# Mutating a minibinder against a copper amine oxidase N-terminal domain protein

The target is a copper amine oxidase N-terminal domain-containing protein from Paenibacillaceae.

Target sequence: MYGELNIDDMPLVSAPLLNIVNGRSEVPMRYLFELFGARVEWNKTTQTITAVKNGLSLKMTINSNIAYINGKTVHLDSPPHIIRYNTYVPLRFISESFGYEVEYNSADRSVDIWTGIMDNPSTQ

Starting binder sequence: QLEVKNYTLSQLIGRYRFRLGRLIKNGRERHAKTALRSLRIMLIQEYGFSPDDASKFVEEFYQEVKAQ

Backbone model:
């Protein structure tokens, strides 16, 4: 990814090592889950990632195309994988699992995540 | 806490002019409203605008971009 990563149109620090494969962005897992406010845990023995937030439970295993959302099996187009010391995950899949919209802007090579939080001014 | 890019004010406004213009042209009103809210927050938190000054700037900016 050469452009910006934006959440609700705020330009985030571009330091994330984004990987673009076949028009799809991959992102360091811990960065993305922490950006979304999820607690992420890593099990070295099983090479399994678990992330939880507000009734969402996500489980993935390195190099496996099988993930679990709230216990339900889901097929991944691209499995999570490790490059050096970072686990990379498909940005769209993870973001949409949280209920967020993801868009790619080929004109400026930016990625937009729209959370919907600002659509309703009242907060909970 | 989000870490936002460190733009000069001029660079930020240029970025938002491009992006907001595209959202409006494509009929993306919900996302354009989100973009305007985000700009206001950034003006207050990163550029020292008072809430009133930020609101005034964003409203005038929106009308300017709509007029293209």
């Amino acid at each position: 990814m050469y452009g910006e990563l934006n959440i609700d149109d705020m330009p985030l620090v571009s330091a994330p090592l984004l990987n673009i494969v076949n028009g799809r962005s991959e992102v360091p897992m811990r960065y993305l889950f922490e950006l979304f406010g999820a607690r992420v845990e890593w099990n070295k023995t099983t090479q399994t990632i678990t992330a939880v937030k507000n009734g969402l439970s996500l489980k993935m295993t390195i190099n496996s195309n099988i993930a679990y959302i709230n216990g339900k099996t889901v097929h991944l187009d691209s499995p999570p994988h490790i490059i050096r010391y970072n686990t990379y995950v498909p940005l769209r899949f993870i973001s949409e699992s949280f209920g967020y919209e993801v868009e790619y802007n080929s004109a400026d090579r930016s990625v937009d995540i729209w959370t919907g939080i600002m659509d309703n001014p009242s907060t909970q | 806490q989000l870490e936002v890019k460190n733009y000069t004010l001029s660079q930020l406004i240029g970025r938002y002019r491009f992006r907001l213009g595209r959202l409006i042209k494509n009929g993306r009103e919900r996302h354009a409203k989100t973009a305007l809210r985000s700009l206001r927050i950034m003006l207050i938190q990163e550029y020292g605008f008072s809430p009133d000054d930020a609101s005034k700037f964003v409203e005038e900016f929106y009308q300017e971009v709509k007029a293209q």

All structures and binding effects described here are computed predictions, not measurements.

## 1. Leu2Ala + Met42Gln

The binder mutant Leu2Ala + Met42Gln ranks far worse than the starting design, the first baseline. Leu2, in the N-terminal loop, rests against target Ile7 and Leu12, and Met42, in helix 2, against target Pro11. The mutant has no reliable modelled pose. Both mutations reduce hydrophobic surface, so either could be responsible.

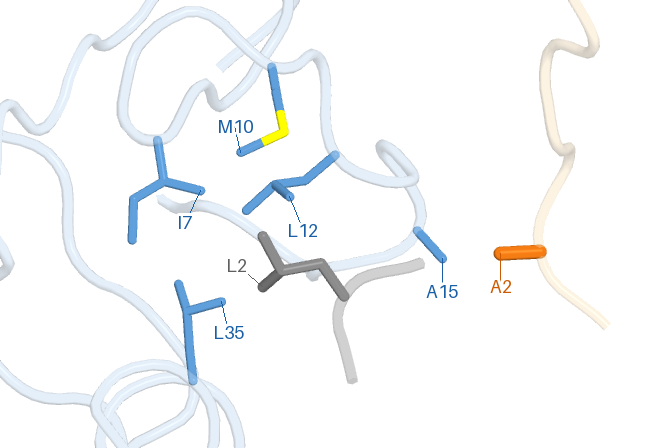
Leu2Ala overlaid on the baseline pose near target Ile7 and Leu12, with the old side chain gray, the new one orange and target residues blue. The close-ups each come from a single predicted structure, whose polar contacts are dashed; the text follows the consensus of the predictions, so the two can differ.

## 2. Arg30Leu

Predicted affinity falls sharply with Arg30Leu. In the baseline, this helix 2 arginine forms salt bridges with target Glu101 and Asp119. Leucine cannot pair with either acid, which may be why the mutant cannot be placed with confidence.

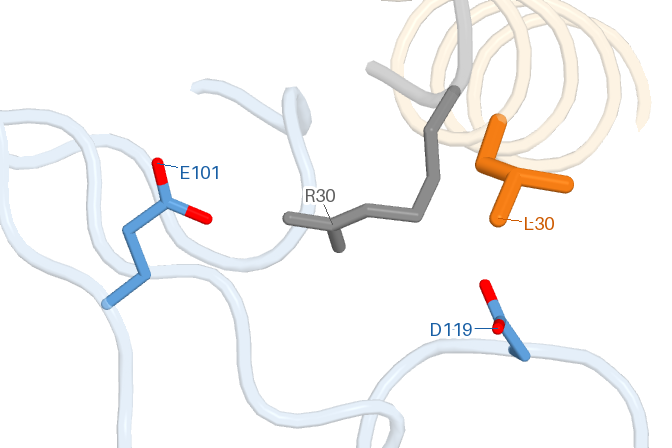
Arg30Leu beside target Glu101 and Asp119.

## 3. Val4Ile + Leu23Phe

Val4Ile + Leu23Phe is predicted to boost binding and becomes the baseline. In helix 1, Leu23 only grazes target Trp114, whereas Phe23 packs against it. In the loop, Val4 sits against target Met10, while Ile4 merely brushes Met10 through Val13. Binder Leu2 also gains contact with target Leu35. The aromatic pairing is a plausible source of the gain, but neither mutation is tested alone.

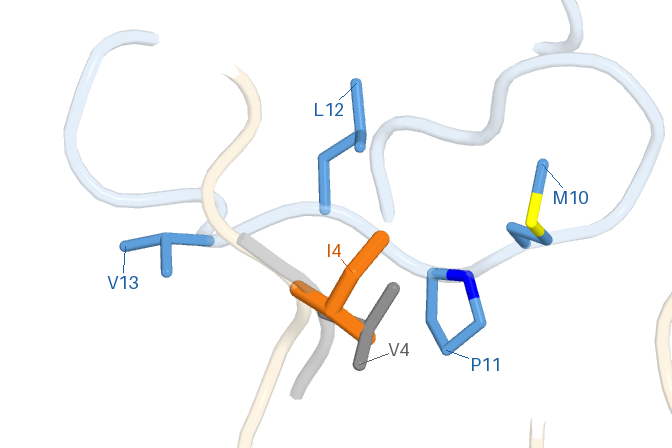
Val4Ile alongside target Met10, Pro11, Leu12 and Val13.

## 4. Phe18Lys + His31Met

Phe18Lys + His31Met is predicted to destabilize the complex greatly. Baseline Phe18, in helix 1, lies against target Asp108, and His31, in helix 2, against target Trp114. Two rings give way to flexible chains, but without a trustworthy pose for the mutant, the cause stays unclear.

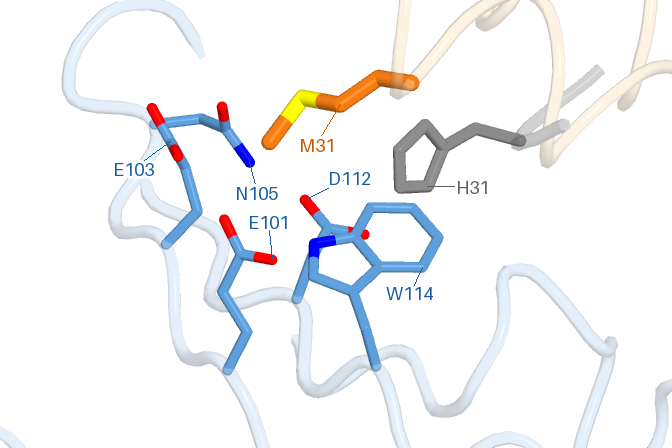
His31Met near target Glu101, Glu103 and Trp114.

## 5. His31Tyr

His31Tyr ranks far worse than the baseline. Tyrosine could in principle pack against target Trp114 as histidine does, yet no convincing complex emerges. An aromatic ring is apparently not enough here, and the larger rigid side chain may fit poorly.

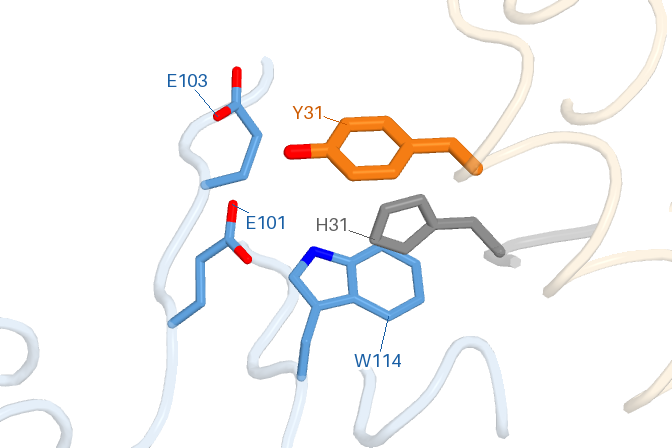
His31Tyr with target Glu101, Glu103 and Trp114.

## 6. Arg15Asn + Arg22His

With Arg15Asn + Arg22His, both in helix 1, predicted affinity decreases steeply. Arg15 forms salt bridges with target Glu4 and Asp9, hydrogen bonds to Asn6 and the Asp9 backbone, and leans on Pro11. Binder Arg22 only skims target Asn105 and Ala107. The mutant's placement is uncertain; losing the Arg15 network is the likelier cause, though the pair does not isolate it.

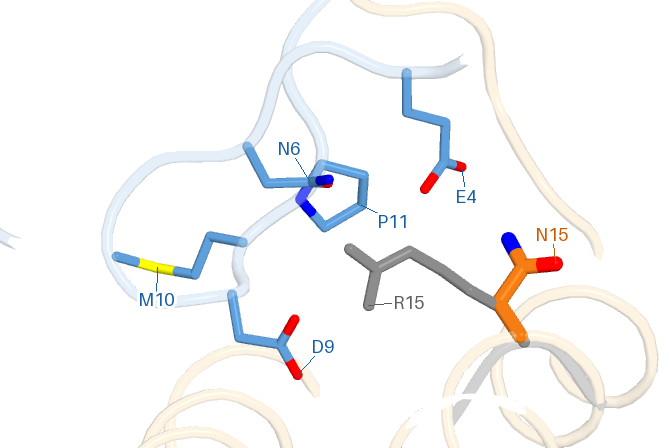
Arg15Asn overlaid on the baseline pose, with target Glu4, Asn6, Asp9 and Pro11.

## 7. Arg28Tyr

Arg28Tyr is predicted to diminish binding severely. From the loop between the helices, Arg28 makes a salt bridge with target Glu103. Neutral tyrosine leaves the binder without a dependable pose, suggesting that this charge pair matters.

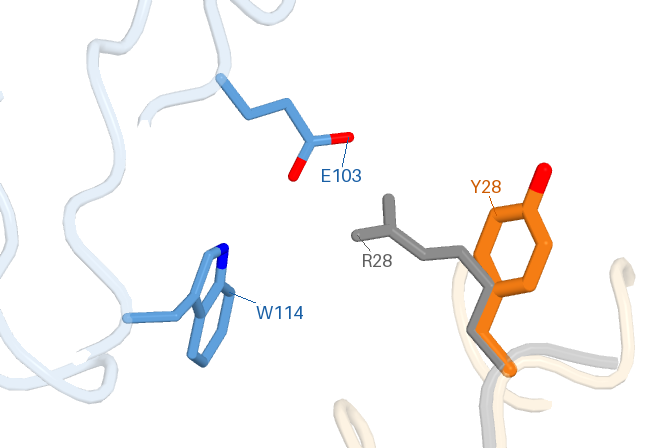
Arg28Tyr overlaid on the baseline pose, near target Glu103 and Trp114.

## 8. Tyr7Phe

Tyr7Phe ranks far worse. In the N-terminal loop, Tyr7 hydrogen bonds to target Glu4 and lies against Pro11. Phenylalanine lacks only the hydroxyl, yet no clear binding mode remains, which points to the hydrogen bond as important.

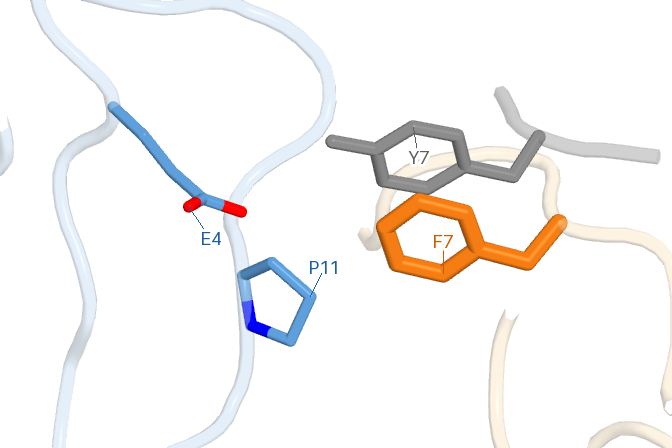
Tyr7Phe beside target Glu4 and Pro11.

## 9. Glu3Lys + Met42Leu

Predicted affinity rises with Glu3Lys + Met42Leu, and both mutations are carried forward. In the loop, Lys3 keeps the backbone hydrogen bond and packing that Glu3 makes with target Val13. Leu42, like Met42 in this baseline, touches target Met10, against which binder Ser38 and Ile41 now also pack. Closer packing or a better charge match to the acidic target might explain the gain.

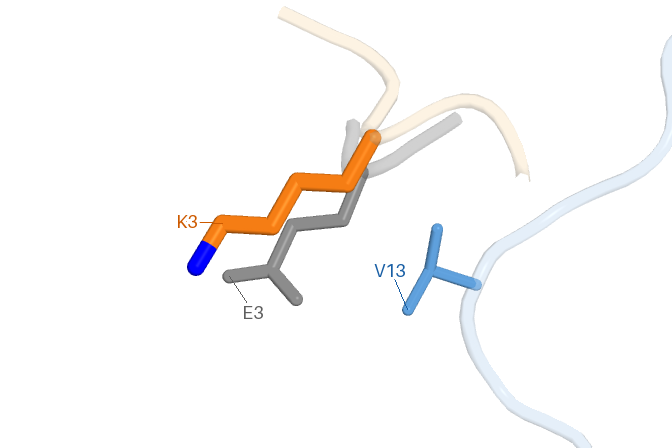
Glu3Lys next to target Val13.

## 10. Lys3Asp + His31Leu

Lys3Asp + His31Leu is predicted to destabilize the complex markedly. Baseline Lys3 contacts target Val13 and His31 contacts target Trp114, but their replacements cannot be located reliably. The restored negative charge, a nonpolar side chain near target glutamates, or both could be at fault.

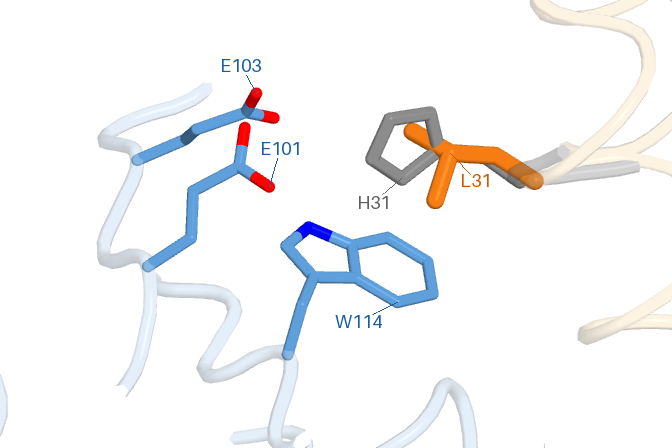
His31Leu overlaid on the baseline pose, with target Glu101, Glu103 and Trp114.

## 11. Arg19His

Predicted affinity falls a long way with Arg19His. From helix 1, Arg19 forms salt bridges with target Asp9, Asp108 and Asp112. Histidine, shorter and mostly neutral, probably cannot satisfy this acidic cluster, and the mutant finds no well-defined pose.

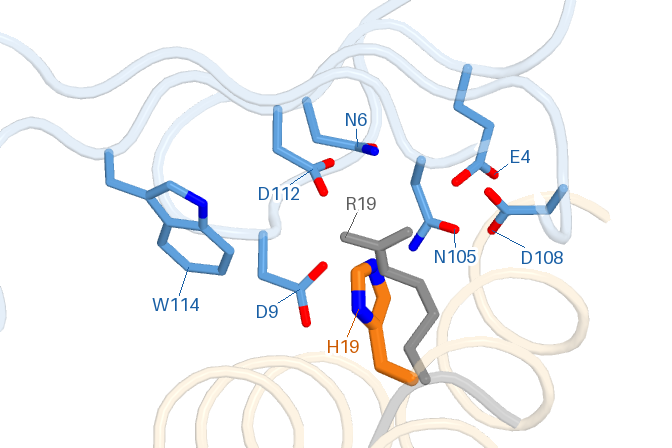
Arg19His overlaid on the baseline pose, among target Asp9, Asp108 and Asp112.

## 12. Arg30Met

Arg30Met ranks worse than the baseline. Salt bridges to target Glu101 and Asp119 give way to packing against Ile117, which binder His31 also picks up. Binder Thr34 loses its contact with target Met118, and binder Arg37 loses its Met118 backbone hydrogen bond and its contact with target Pro121. The new nonpolar contacts seem to compensate only partly.

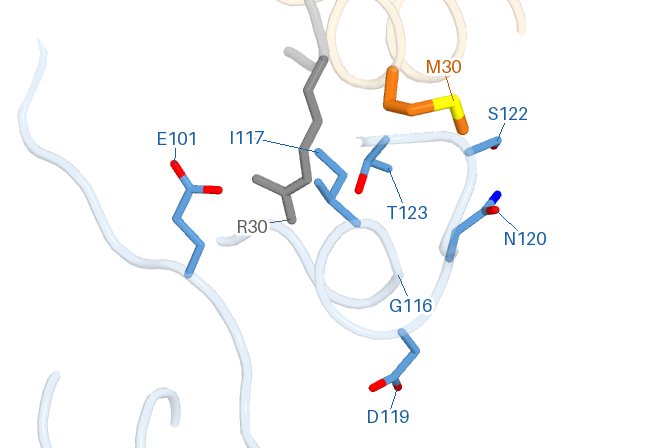
Arg30Met near target Glu101, Ile117 and Asp119.

## 13. His31Arg

His31Arg is predicted to stabilize the complex and joins the baseline. Arginine retains the packing against target Trp114 and adds salt bridges to Glu101 and Glu103, although binder Arg22 loses one to target Asp108. Reach combined with positive charge likely suits this spot, a combination that methionine, tyrosine and leucine all lack.

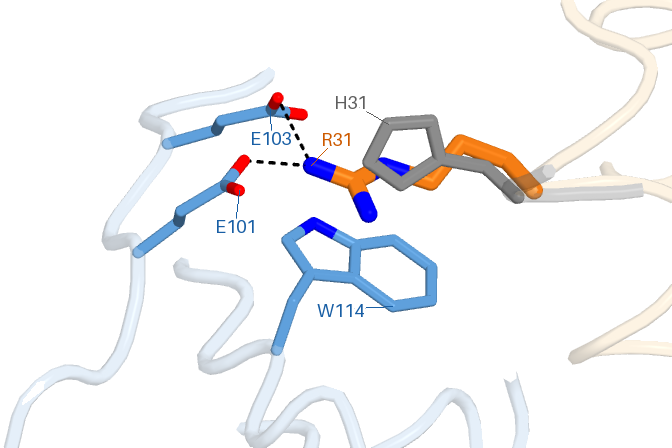
His31Arg with target Glu101, Glu103 and Trp114.

## 14. Arg15Lys + Arg28Ile

Arg15Lys + Arg28Ile is predicted to diminish binding greatly. Lys15 still reaches target Glu4, Asn6 and Pro11 but gives up arginine's hold on Asp9. Ile28 forfeits the salt bridge to target Glu103, and binder Arg37 no longer packs against target Met118. Lysine thus preserves the charge but only part of the network, though either mutation may drive the decline.

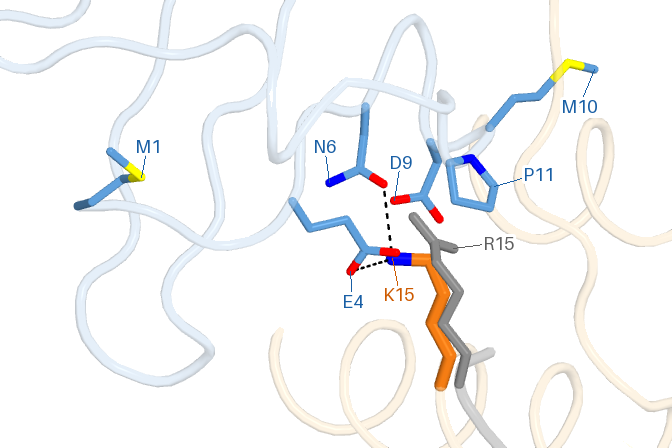
Arg15Lys among target Glu4, Asn6, Asp9 and Pro11.

## 15. Thr34Asp

With Thr34Asp, predicted affinity decreases sharply. Thr34, in helix 2, nestles against target Asp8, Trp114 and Met118. The mutant yields no credible pose, perhaps because a carboxylate is poorly tolerated between an acid and two hydrophobic side chains.

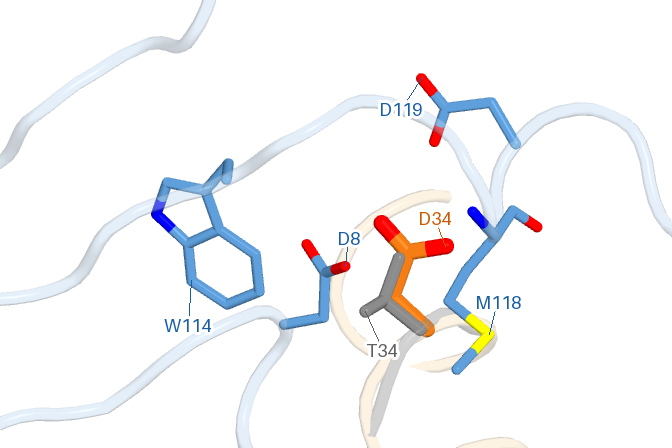
Thr34Asp overlaid on the baseline pose, with target Asp8, Trp114 and Met118.

## 16. Arg15Gln

Arg15Gln ranks far worse. Glutamine can donate hydrogen bonds but cannot replace the salt bridges to target Glu4 and Asp9, and the binder's position becomes uncertain. This single mutation supports the importance of Arg15 that the double mutants could only suggest.

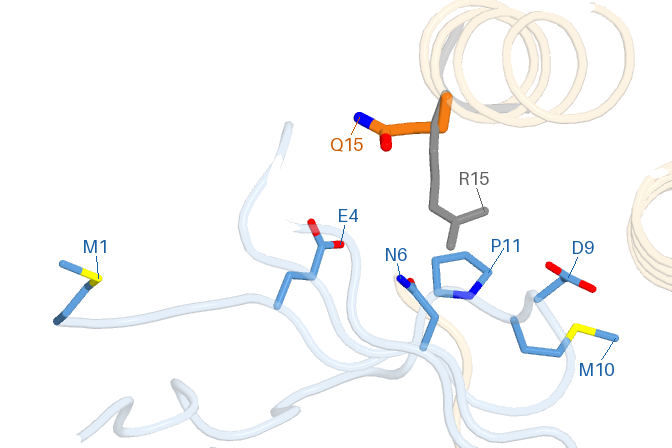
Arg15Gln near target Glu4, Asn6 and Asp9.

## 17. Arg22Leu + Ser38Arg

Arg22Leu + Ser38Arg is predicted to destabilize the complex severely. Leu22 drops arginine's hydrogen bond to target Asn105. In helix 2, Arg38 keeps serine's contacts with the target's Asp8 backbone and Met10, and adds packing against Asp9 and Met118.

Elsewhere, binder Leu2 gains contact with target Leu35, and binder Lys5 a salt bridge to target Glu4. However, binder Ile41 loses target Met10 and Met118, and binder Arg15 its bond to the Asp9 backbone. Arg38 may crowd its neighbours, but its effect cannot be separated from that of Leu22.

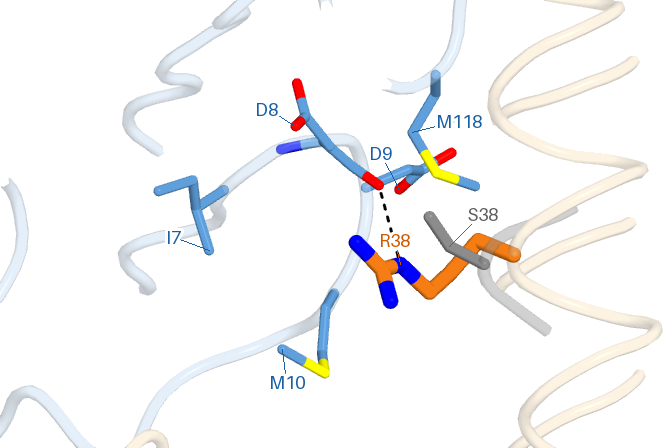
Ser38Arg among target Asp8, Asp9, Met10 and Met118.

## 18. Tyr16Gln

Predicted affinity falls steeply with Tyr16Gln. Tyr16, in helix 1, lies against target Asp9 and hydrogen bonds to its backbone, whereas glutamine hardly reaches it. Binder Arg15 also loses its Asp9 salt bridge, so the ring may help organize this site. New contacts from binder Ile4 to target Pro11 and binder Arg22 to target Asp108 do not make up the difference.

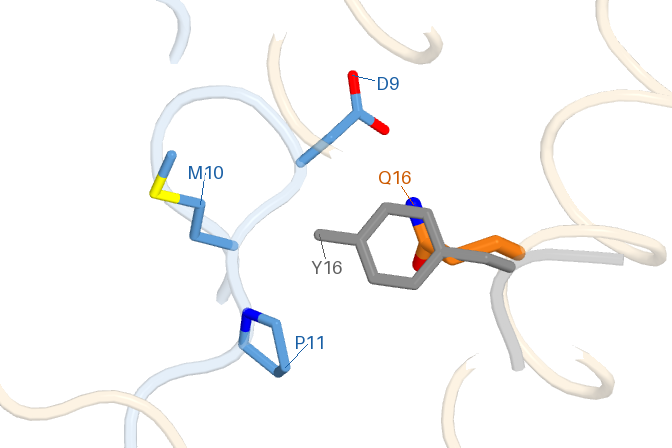
Tyr16Gln beside target Asp9, Met10 and Pro11.

## 19. Arg30Asn + Thr34His

Arg30Asn + Thr34His ranks far worse. Asn30 loses the salt bridges to target Glu101 and Asp119 and finds no lasting partner. His34 still meets target Trp114 and Met118, but not Asp8. Binder Ile4 gains contact with target Pro11, while binder Arg15 and Arg19 lose salt bridges to target Asp9 and Asp108, respectively. Weaker charge pairing across the interface is a likely explanation.

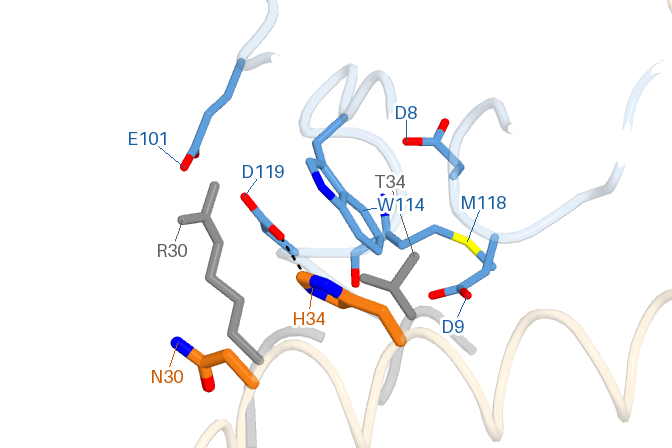
Arg30Asn + Thr34His with target Asp8, Glu101, Trp114, Met118 and Asp119.

## What the predictions favor

The best design overall is mutant 13, which carries Glu3Lys + Val4Ile + Leu23Phe + His31Arg + Met42Leu and ranks far better than the start.

Final binder sequence: QLKIKNYTLSQLIGRYRFRLGRFIKNGRERRAKTALRSLRILLIQEYGFSPDDASKFVEEFYQEVKAQ

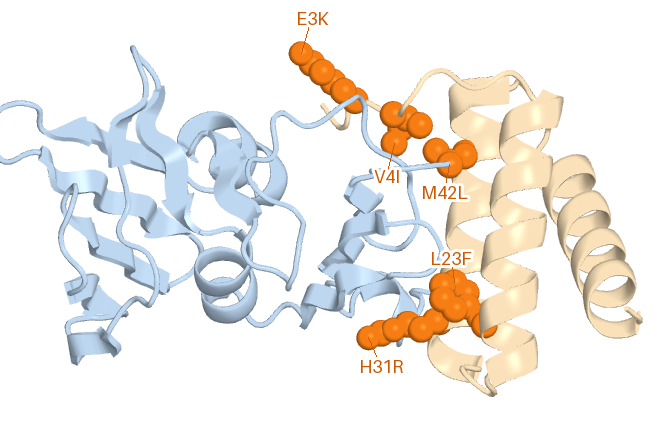
The final complex, with the target pale blue, the binder pale orange and side chains that differ from the start as orange spheres.

Above all, the predictions favor arginines facing the target's acidic patches. Binder Arg15 and Arg19 engage the region of target Glu4, Asp9, Asp108 and Asp112, while binder Arg28, Arg30 and Arg31 cover target Glu101, Glu103 and Asp119. Tyrosines at binder positions 7 and 16 supply both packing and hydrogen bonds.

The favored design also covers the target's hydrophobic residues: binder Leu2 meets target Ile7 and Leu12, binder Phe23 meets target Trp114, and binder Ile4, Ile41 and Leu42 surround target Met10. Binder positions 3 and 5 pair with the target backbone, and compact residues appear to suit positions 34 and 38. Much of this rests on paired mutations or modelled contacts alone, so it is less certain.

The predictions disfavor neutralizing the salt-bridging arginines, replacing either tyrosine, placing an acid at position 34, or putting a large neutral side chain at position 31. A new contact is best judged together with those lost around it.